Designing a nanobody against a bacterial DUF3846 domain-containing protein

Target sequence: MAETKVKAIVKEPGKEAEIKEVIIKLESLQKIVKGMIEIIPFPDIEGLDIILNEEGKLINLDPNILIPEYNDLAVGPIIVLGFDEDKGDHRSLSEEEIKKVKEYIKKNDAREFKGKIEDFLGVDFHIL

Starting nanobody: EVQLVESGGGLVQAGGSLRLSCVASGILFDANTLAWYRQPPGNERDWVATIISKGTYYADSVKGRFTVSRDNAKNTLYLQMNSLEPEDTATYYCWDLHREIWGQGTLVTVSS

Computed backbone of the complex, before any changes:
């Protein structure tokens, strides 16, 4: 099967969001998020998903992005990409989507909310 | 070894309903991304619906008629199919992104 590559945003804890070409294959996604993957909808932007480590809180990966809409904390590296509801496949982000995602990430970077992160780690660590 | 087993297929009249089940055989059914696909006779396999940790996606052809859900306590993925049409005739498969495995399929035949 030919490998599908999509333009995505990869955001690691403590680093700036990067635009990268990501191979949509389980092994490739697992290498980026450093473990088994979980996929959740990106909040408030239609047709986007977040891929993150399914067990990240259990293995104590670093805090990355607050997700207030879900009362949740993403830990470890994340990937943001599109979902094509015509084909049921993940797709590249558009330029407009990239802009919106970068804005969200900047607003919700865990480094901006150290006290709030401690609350999550103390109370909600096992929810994820 | 984990296997996915679909069930609930059969013959139904147009306008009827069926509920398909997909059960993981194994110790853990913790997949957070699961999908239903279907293969009409003599055609390619088509995407039907996907469930992820906090959301669902549907193909346009089934929106409003089909509902995907899961029951983690029973390790079961469901597809509730309402207002069935002859065009829904297909073998239905579940798919687990996490393990990259397919089920064996369950045949749905919708008669006019």
């Amino acid at each position: 099967m030919a490998e599908t590559k999509v333009k995505a945003i990869v955001k690691e804890p403590g680093k700036e969001a990067e635009i990268k070409e990501v191979i949509i294959k389980l092994e490739s996604l697992q290498k980026i998020v450093k473990g088994m993957i979980e996929i959740i909808p990106f909040p408030d932007i239609e047709g986007l998903d977040i891929i993150l480590n399914e067990e990240g809180k259990l293995i104590n990966l670093d805090p990355n992005i607050l997700i207030p809409e879900y009362n949740d904390l993403a830990v470890g590296p994340i990937i943001v990409l599109g979902f094509d509801e015509d084909k049921g496949d993940h797709r590249s982000l558009s330029e407009e989507e990239i802009k919106k995602v970068k804005e969200y990430i900047k607003k919700n970077d865990a480094r901006e909310f150290k006290g709030k992160i401690e609350d999550f780690l103390g109370v909600d660590f096992h929810i994820l | 070894e984990v296997q996915l087993v679909e069930s609930g297929g059969g013959l139904v009249q147009a306008g009827g309903s069926l509920r398909l089940s997909c059960v993981a055989s194994g110790i853990l059914f913790d997949a957070n991304t699961l999908a239903w696909y279907r293969q009409p006779p003599g055609n390619e396999r088509d995407w039907v619906a996907t469930i992820i940790s906090k959301g669902t996606y549907y193909a346009d052809s089934v929106k409003g008629r089909f509902t995907v859900s899961r029951d983690n306590a029973k390790n079961t993925l469901y597809l509730q199919m309402n207002s069935l049409e002859p065009e829904d005739t297909a073998t239905y498969y579940c798919w687990d992104l996490h393990r990259e495995i397919w089920g064996q399929g369950t045949l749905v035949t919708v008669s006019s």

The site spans a target strand from Ile37 to Pro41, the hydrophobic Leu26, Met36 and Phe83, and the acidic Glu38, Asp49, Glu54 and Glu85. The nanobody meets it with all three CDR loops and part of its framework. Residues are numbered sequentially along each chain, not by an antibody scheme. Every structure and every statement about binding here comes from computation, and nothing has been measured. The starting nanobody is the current lead until a variant outranks it.

1. What happens with Y57F in CDR2 and L97Q in CDR3? The modelled interface deteriorates sharply, and the variant cannot be placed reliably. Binder Tyr57 hydrogen-bonds to target Asp49 and rests against Phe83 and Glu85, while binder Leu97 only grazes target Leu26, Ile37 and Ile39. Phenylalanine lacks the hydroxyl for that bond, a plausible cost, though the edits cannot be separated.

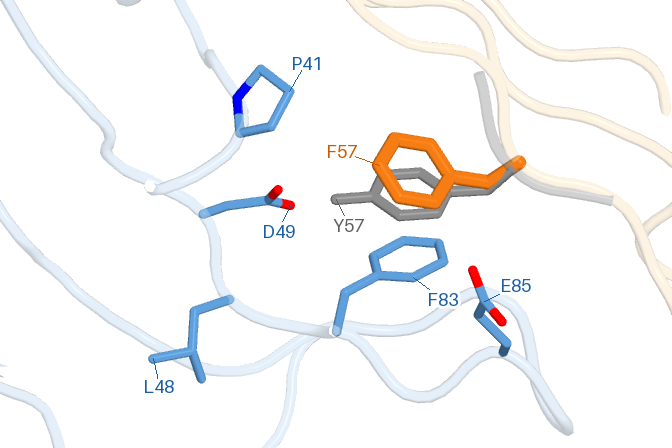
Y57F near target Asp49, Phe83 and Glu85, with the old side chain gray, the new one orange and target residues blue. Dashes in these pictures mark polar contacts in a single prediction; a bond that most other predictions lack is treated as absent in the text.

2. How do N32R in CDR1 and I52R in CDR2 fare? The variant ranks lower, with an uncertain pose. Binder Asn32 hydrogen-bonds to target Glu54 and the Ile37 backbone, and binder Ile52 lies against target Ile39, Ile40 and Pro41. Arginine may seem apt for an acidic target, but at 52 it would bring charge to a nonpolar patch.

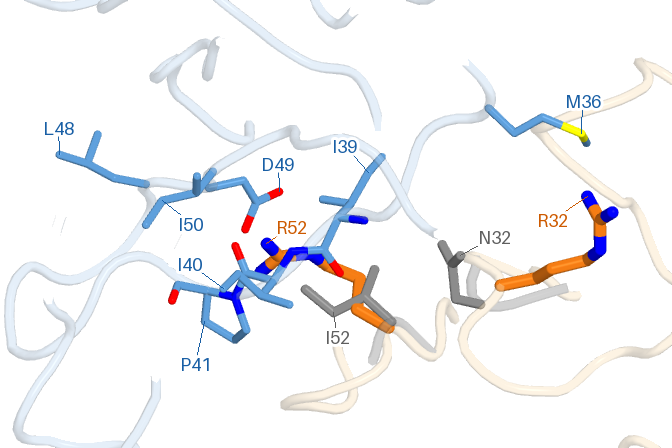
I52R and N32R near target Met36, Ile39, Pro41 and Asp49.

3. What do S53V, Y57M and L97R do together? Computed binding falls steeply, leaving no trustworthy pose. Binder Ser53 pairs its backbone with target Ile39 and hydrogen-bonds to Glu38. Valine has no polar group for Glu38, nor methionine a donor for Asp49, so these losses may mask whatever the arginine does.

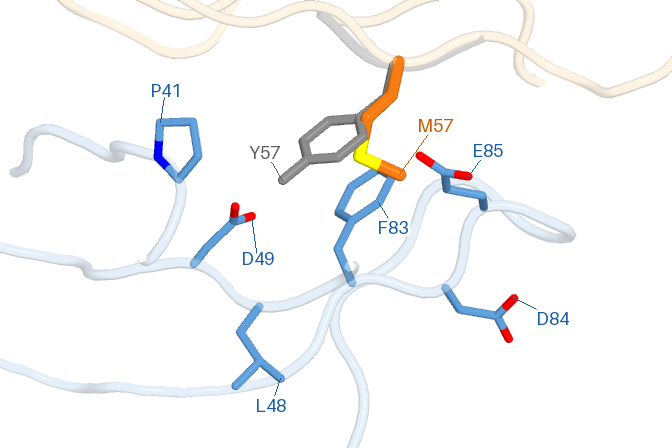
Y57M near target Asp49, Phe83 and Glu85.

4. What about D30E, I52Y and S53N? This variant is predicted to bind far more weakly, and its position is unresolved. Glutamate preserves the negative charge that binder Asp30 holds near target Glu54. The larger side chains at 52 and 53 may crowd the close approach to the target strand.

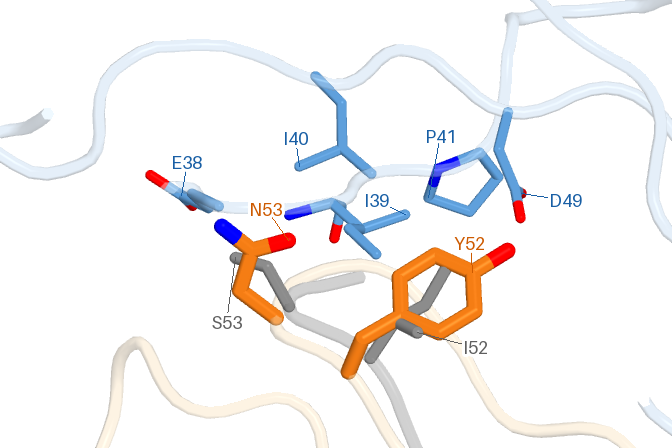
I52Y and S53N beside target Glu38, Ile39, Ile40 and Pro41.

5. Where do A59P, L97F and E100Y lead? The modelled interaction gets much weaker, with no dependable pose. Binder Ala59 merely brushes target Glu85, and binder Glu100 leans on target Leu26. Proline could distort the backbone and the rings could overfill the space by CDR3, but the contacts single out no cause.

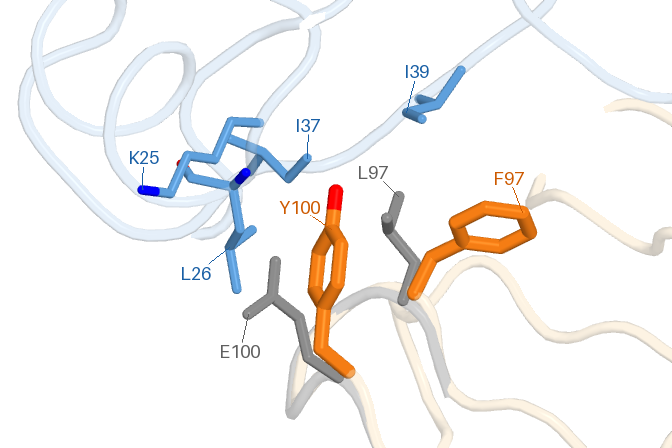
E100Y and L97F near target Leu26, Ile37 and Ile39.

6. What follows from T33Q, Y57F and L97G? The variant ranks far lower and is not docked with any certainty. Binder Thr33 hardly reaches target Ile39, and glycine removes the side chain at 97. The edit shared with variant 1 adds to the suspicion that target Asp49 needs a partner.

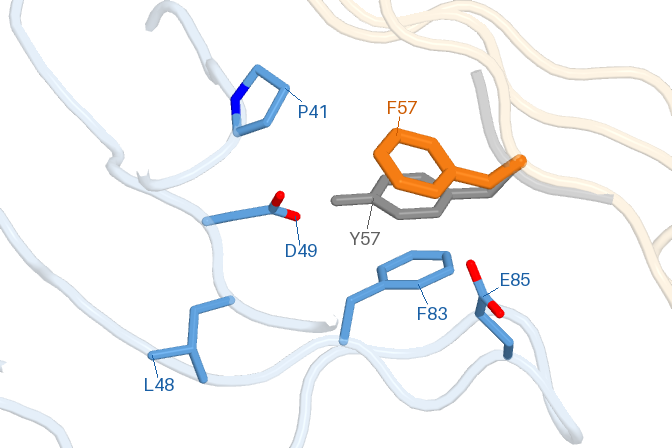
Y57F beside target Leu48, Asp49 and Phe83.

7. How does the nanobody respond to N32D and G55A? Computed binding goes down markedly, and the pose is in doubt. Aspartate gives up the amide donor of binder Asn32 and would put a negative charge by target Glu38 and Glu54. Binder Gly55 only skims target Pro41, though alanine could also restrict the loop's backbone.

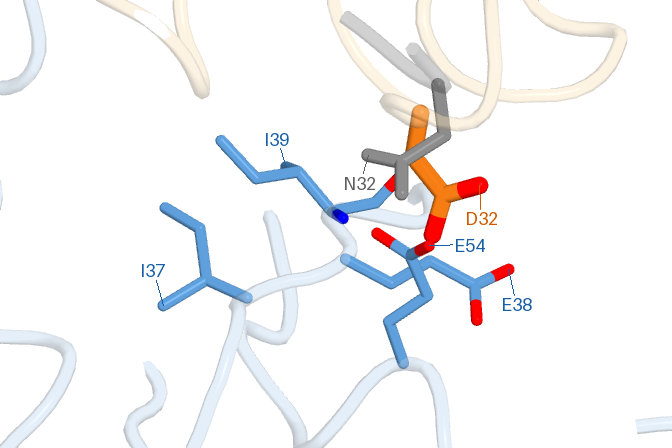
N32D near target Ile37, Glu38 and Glu54.

8. What is the effect of T33F, K54V and L97Y? The modelled interface deteriorates badly, without a credible pose. Binder Lys54 stretches along target Pro41 and Tyr70, a reach valine lacks. The rings at 33 and 97 replace light contacts near target Ile39 and may not fit there.

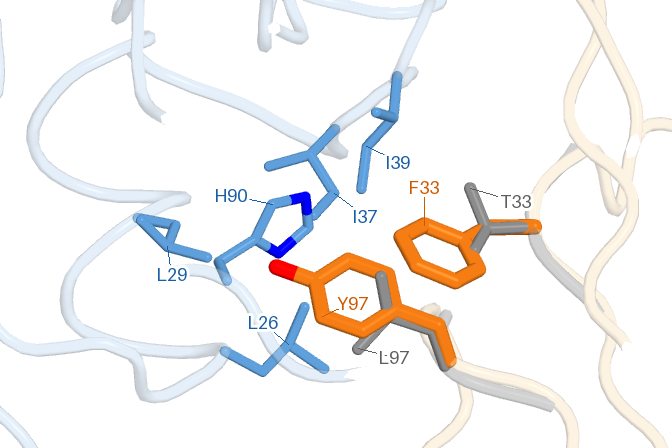
L97Y and T33F near target Leu26, Ile37, Ile39 and His90.

9. What comes of N32S and I52H? Much weaker binding is predicted, and placement is unreliable. Serine may be too short to reach both target Glu54 and the Ile37 backbone. Histidine brings a polar ring to the nonpolar patch that binder Ile52 covers.

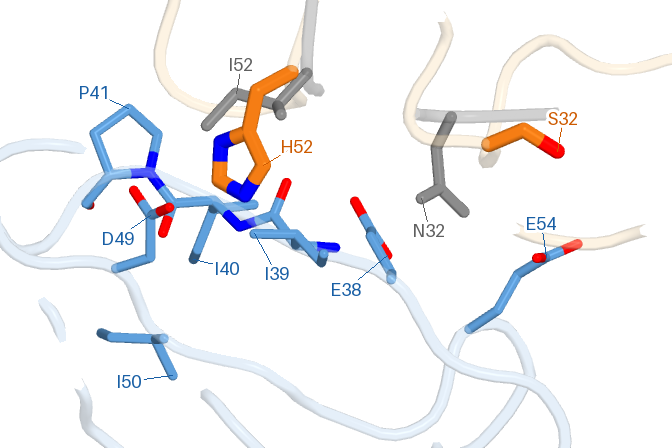
I52H and N32S near target Glu38, Ile39, Pro41 and Glu54.

10. How do the aromatic edits Y57W, Y58W and L97Y compare? They rank far lower, with no settled pose. Binder Tyr58 has only a glancing contact with target Glu85. Tryptophan at 57 can donate a hydrogen bond, but its bulk and geometry may keep it from reaching target Asp49.

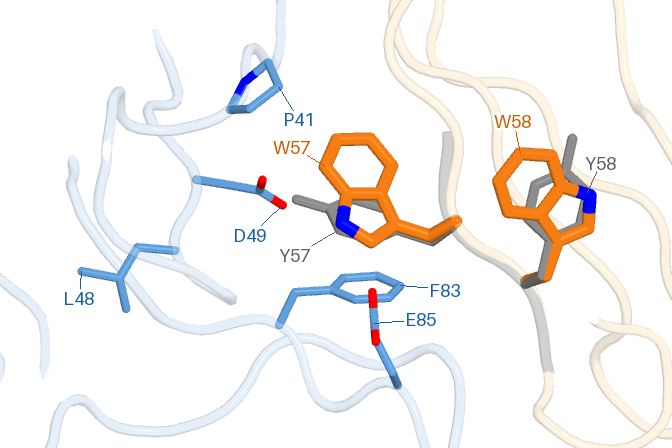
Y57W and Y58W near target Asp49, Phe83 and Glu85.

11. What happens when CDR2 takes I52S, K54E and G55M? The modelled interaction weakens greatly, and the pose is unclear. Serine would leave target Ile39 to Pro41 less covered, glutamate adds negative charge facing an acidic surface, and methionine adds bulk near Pro41. Any of these could contribute.

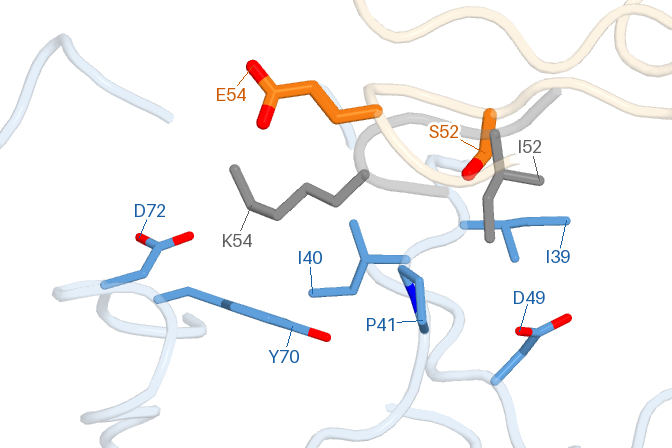
I52S and K54E near target Ile39, Pro41, Tyr70 and Asp72.

12. What do D30G and L97R bring? The modelled interface improves greatly, and this variant becomes the current lead. Binder Gly30 makes no lasting contact, but the like charge near target Glu54 is gone. Binder Arg97, replacing a lightly engaged leucine, forms a salt bridge with target Asp89, hydrogen-bonds to Thr4 and lies against Ile24. The nanobody shifts: its Tyr37 bonds to the backbone of target Lys87 and Gly88, and its Thr50 meets target Phe83, while its Asn32 and Ser53 lose their bonds to target Glu54 and Glu38. Relieved repulsion and the new ion pair may both help.

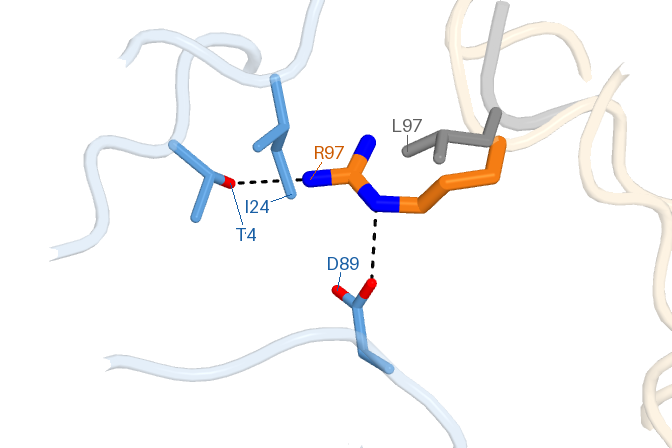
L97R with target Thr4, Ile24 and Asp89.

13. Starting from there, what do Y57R, R97L and H98N do? Computed binding goes down, so the current lead stays. Binder Arg57 forms a salt bridge with target Asp49, but Leu97 trades the Asp89 bridge for contact with target Ile37. Binder His98 bonds to the backbone of target Ile24 and Leu26, whereas Asn98 turns to Met36, the Ile37 backbone and Glu54. The pose moves and binder Tyr37 loses its backbone bonds, so the losses apparently outweigh the gains.

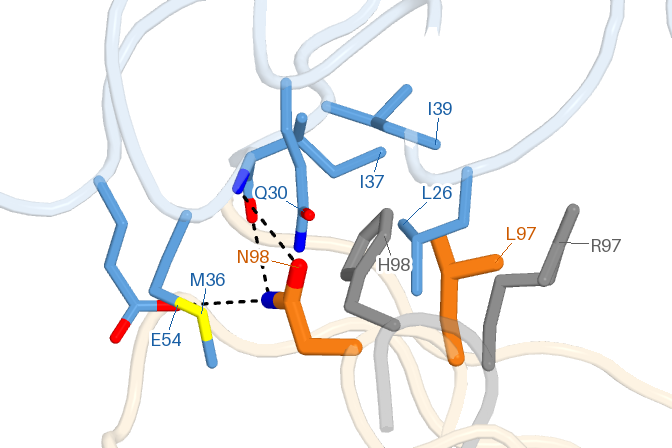
H98N and R97L near target Leu26, Met36, Ile37 and Glu54.

14. And Y57F with R97L? The variant is predicted to bind much more weakly and has no reliable pose. It removes the side-chain partners of target Asp49 and Asp89. Both the starting design and variant 13 hold a pose with binder Leu97, which points suspicion at Phe57.

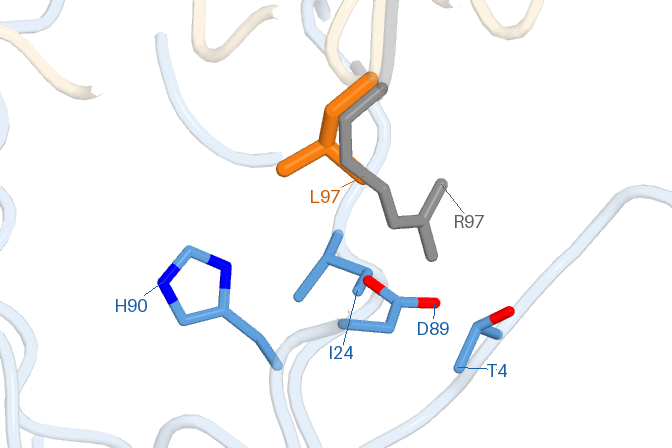
R97L with target Thr4, Ile24, Asp89 and His90.

15. How do A31G and Y57R perform? The modelled interaction gets stronger, making this the current lead. Binder Arg57 replaces tyrosine's hydrogen bond with salt bridges to target Asp49 and Glu85 while staying against Phe83. Binder Gly31, like the alanine before it, only brushes the target strand and Glu54, and binder Thr33 and His98 gain hydrogen bonds to target His90. A long cation seems well suited to this acidic corner, though the glycine may share the credit.

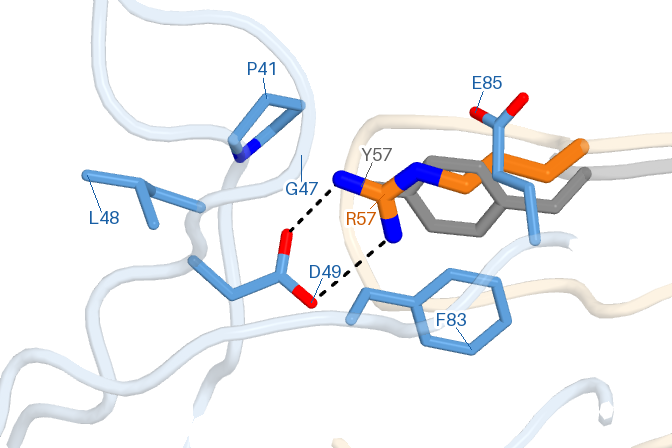
Y57R with target Asp49, Phe83 and Glu85.

16. What results from I52L, S53D and R57F? The variant ranks far below the current lead, its pose undetermined. Phenylalanine cannot keep the salt bridges of binder Arg57. Aspartate at 53, where serine bonds to the target Ile39 backbone, would bring negative charge near Glu38, and leucine changes the shape pressed against Ile39 to Pro41.

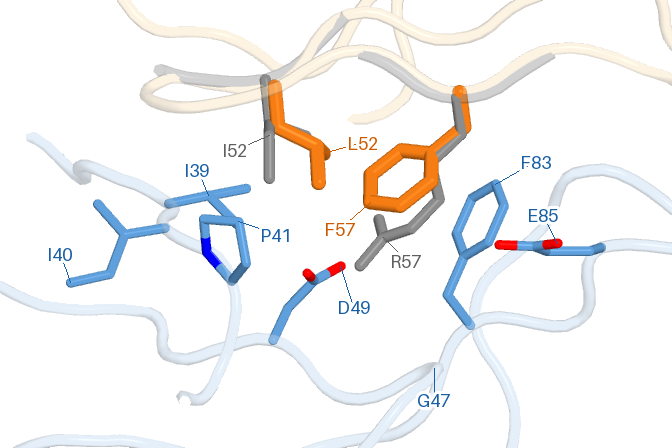
R57F and I52L near target Ile39, Pro41, Asp49 and Glu85.

17. What about F29S, A59R and R97Q? The variant is predicted to bind more tightly and becomes the current lead. Binder Phe29 has no stable contact, but Ser29 hydrogen-bonds to target Glu54, as the backbone of binder Gly31 now does. Binder Arg59 just reaches target Glu85 and Asp86, and binder Gln97 rests on target Ile37 in place of the Asp89 bridge. The pose shifts, restoring the bond from binder Ser53 to target Glu38 but losing those from binder Thr33 and Tyr37. The new bonds to the glutamates may repay those losses.

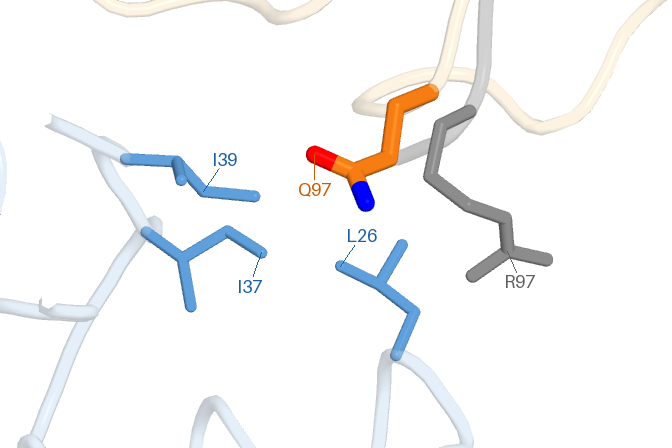
R97Q near target Leu26, Ile37 and Ile39.

Variant 17 is the best design overall. It carries F29S, D30G, A31G, Y57R, A59R and L97Q, has a confidently modelled interface, and ranks far higher than the start.

Final nanobody: EVQLVESGGGLVQAGGSLRLSCVASGILSGGNTLAWYRQPPGNERDWVATIISKGTRYRDSVKGRFTVSRDNAKNTLYLQMNSLEPEDTATYYCWDQHREIWGQGTLVTVSS

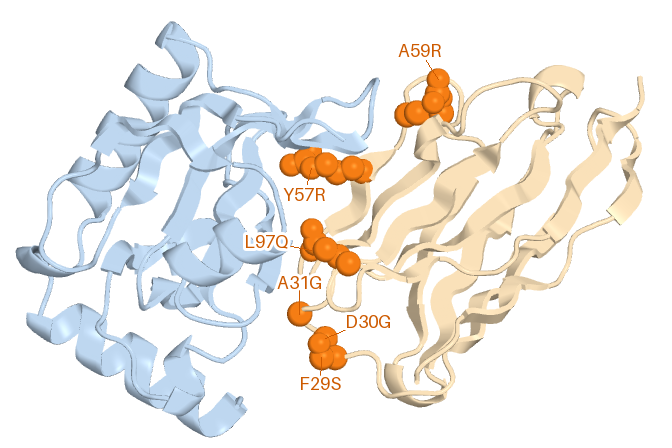
The final complex, with the target pale blue, the binder pale orange and side chains that differ from the start as orange spheres.

The predictions favor a binder that combines close nonpolar packing with donors and positive charge placed at particular target acids. In CDR2, they favor Ile52 against target Ile39 to Pro41, a small polar Ser53 serving target Glu38 and the Ile39 backbone, and a long Lys54 reaching target Tyr70. Binder position 57 does best with arginine, or otherwise tyrosine, to engage target Asp49 while covering Phe83. In CDR1, small uncharged residues at 29 to 31 appear to suit target Glu54.

The framework contributes Trp47 against target Phe83 to Gly88 and Lys63 paired with target Glu85, while binder His98 and Glu100 cover target Met36 and Leu26. Binder position 97 depends on context: arginine and glutamine each appear in both higher- and lower-ranking variants.

The predictions disfavor acids facing target Glu38 or Glu54, phenylalanine, methionine or tryptophan at binder position 57, aromatic rings at 97, and replacing binder Asn32, Ile52 or Ser53. Since every variant combines edits, these preferences are inferences from the overall pattern.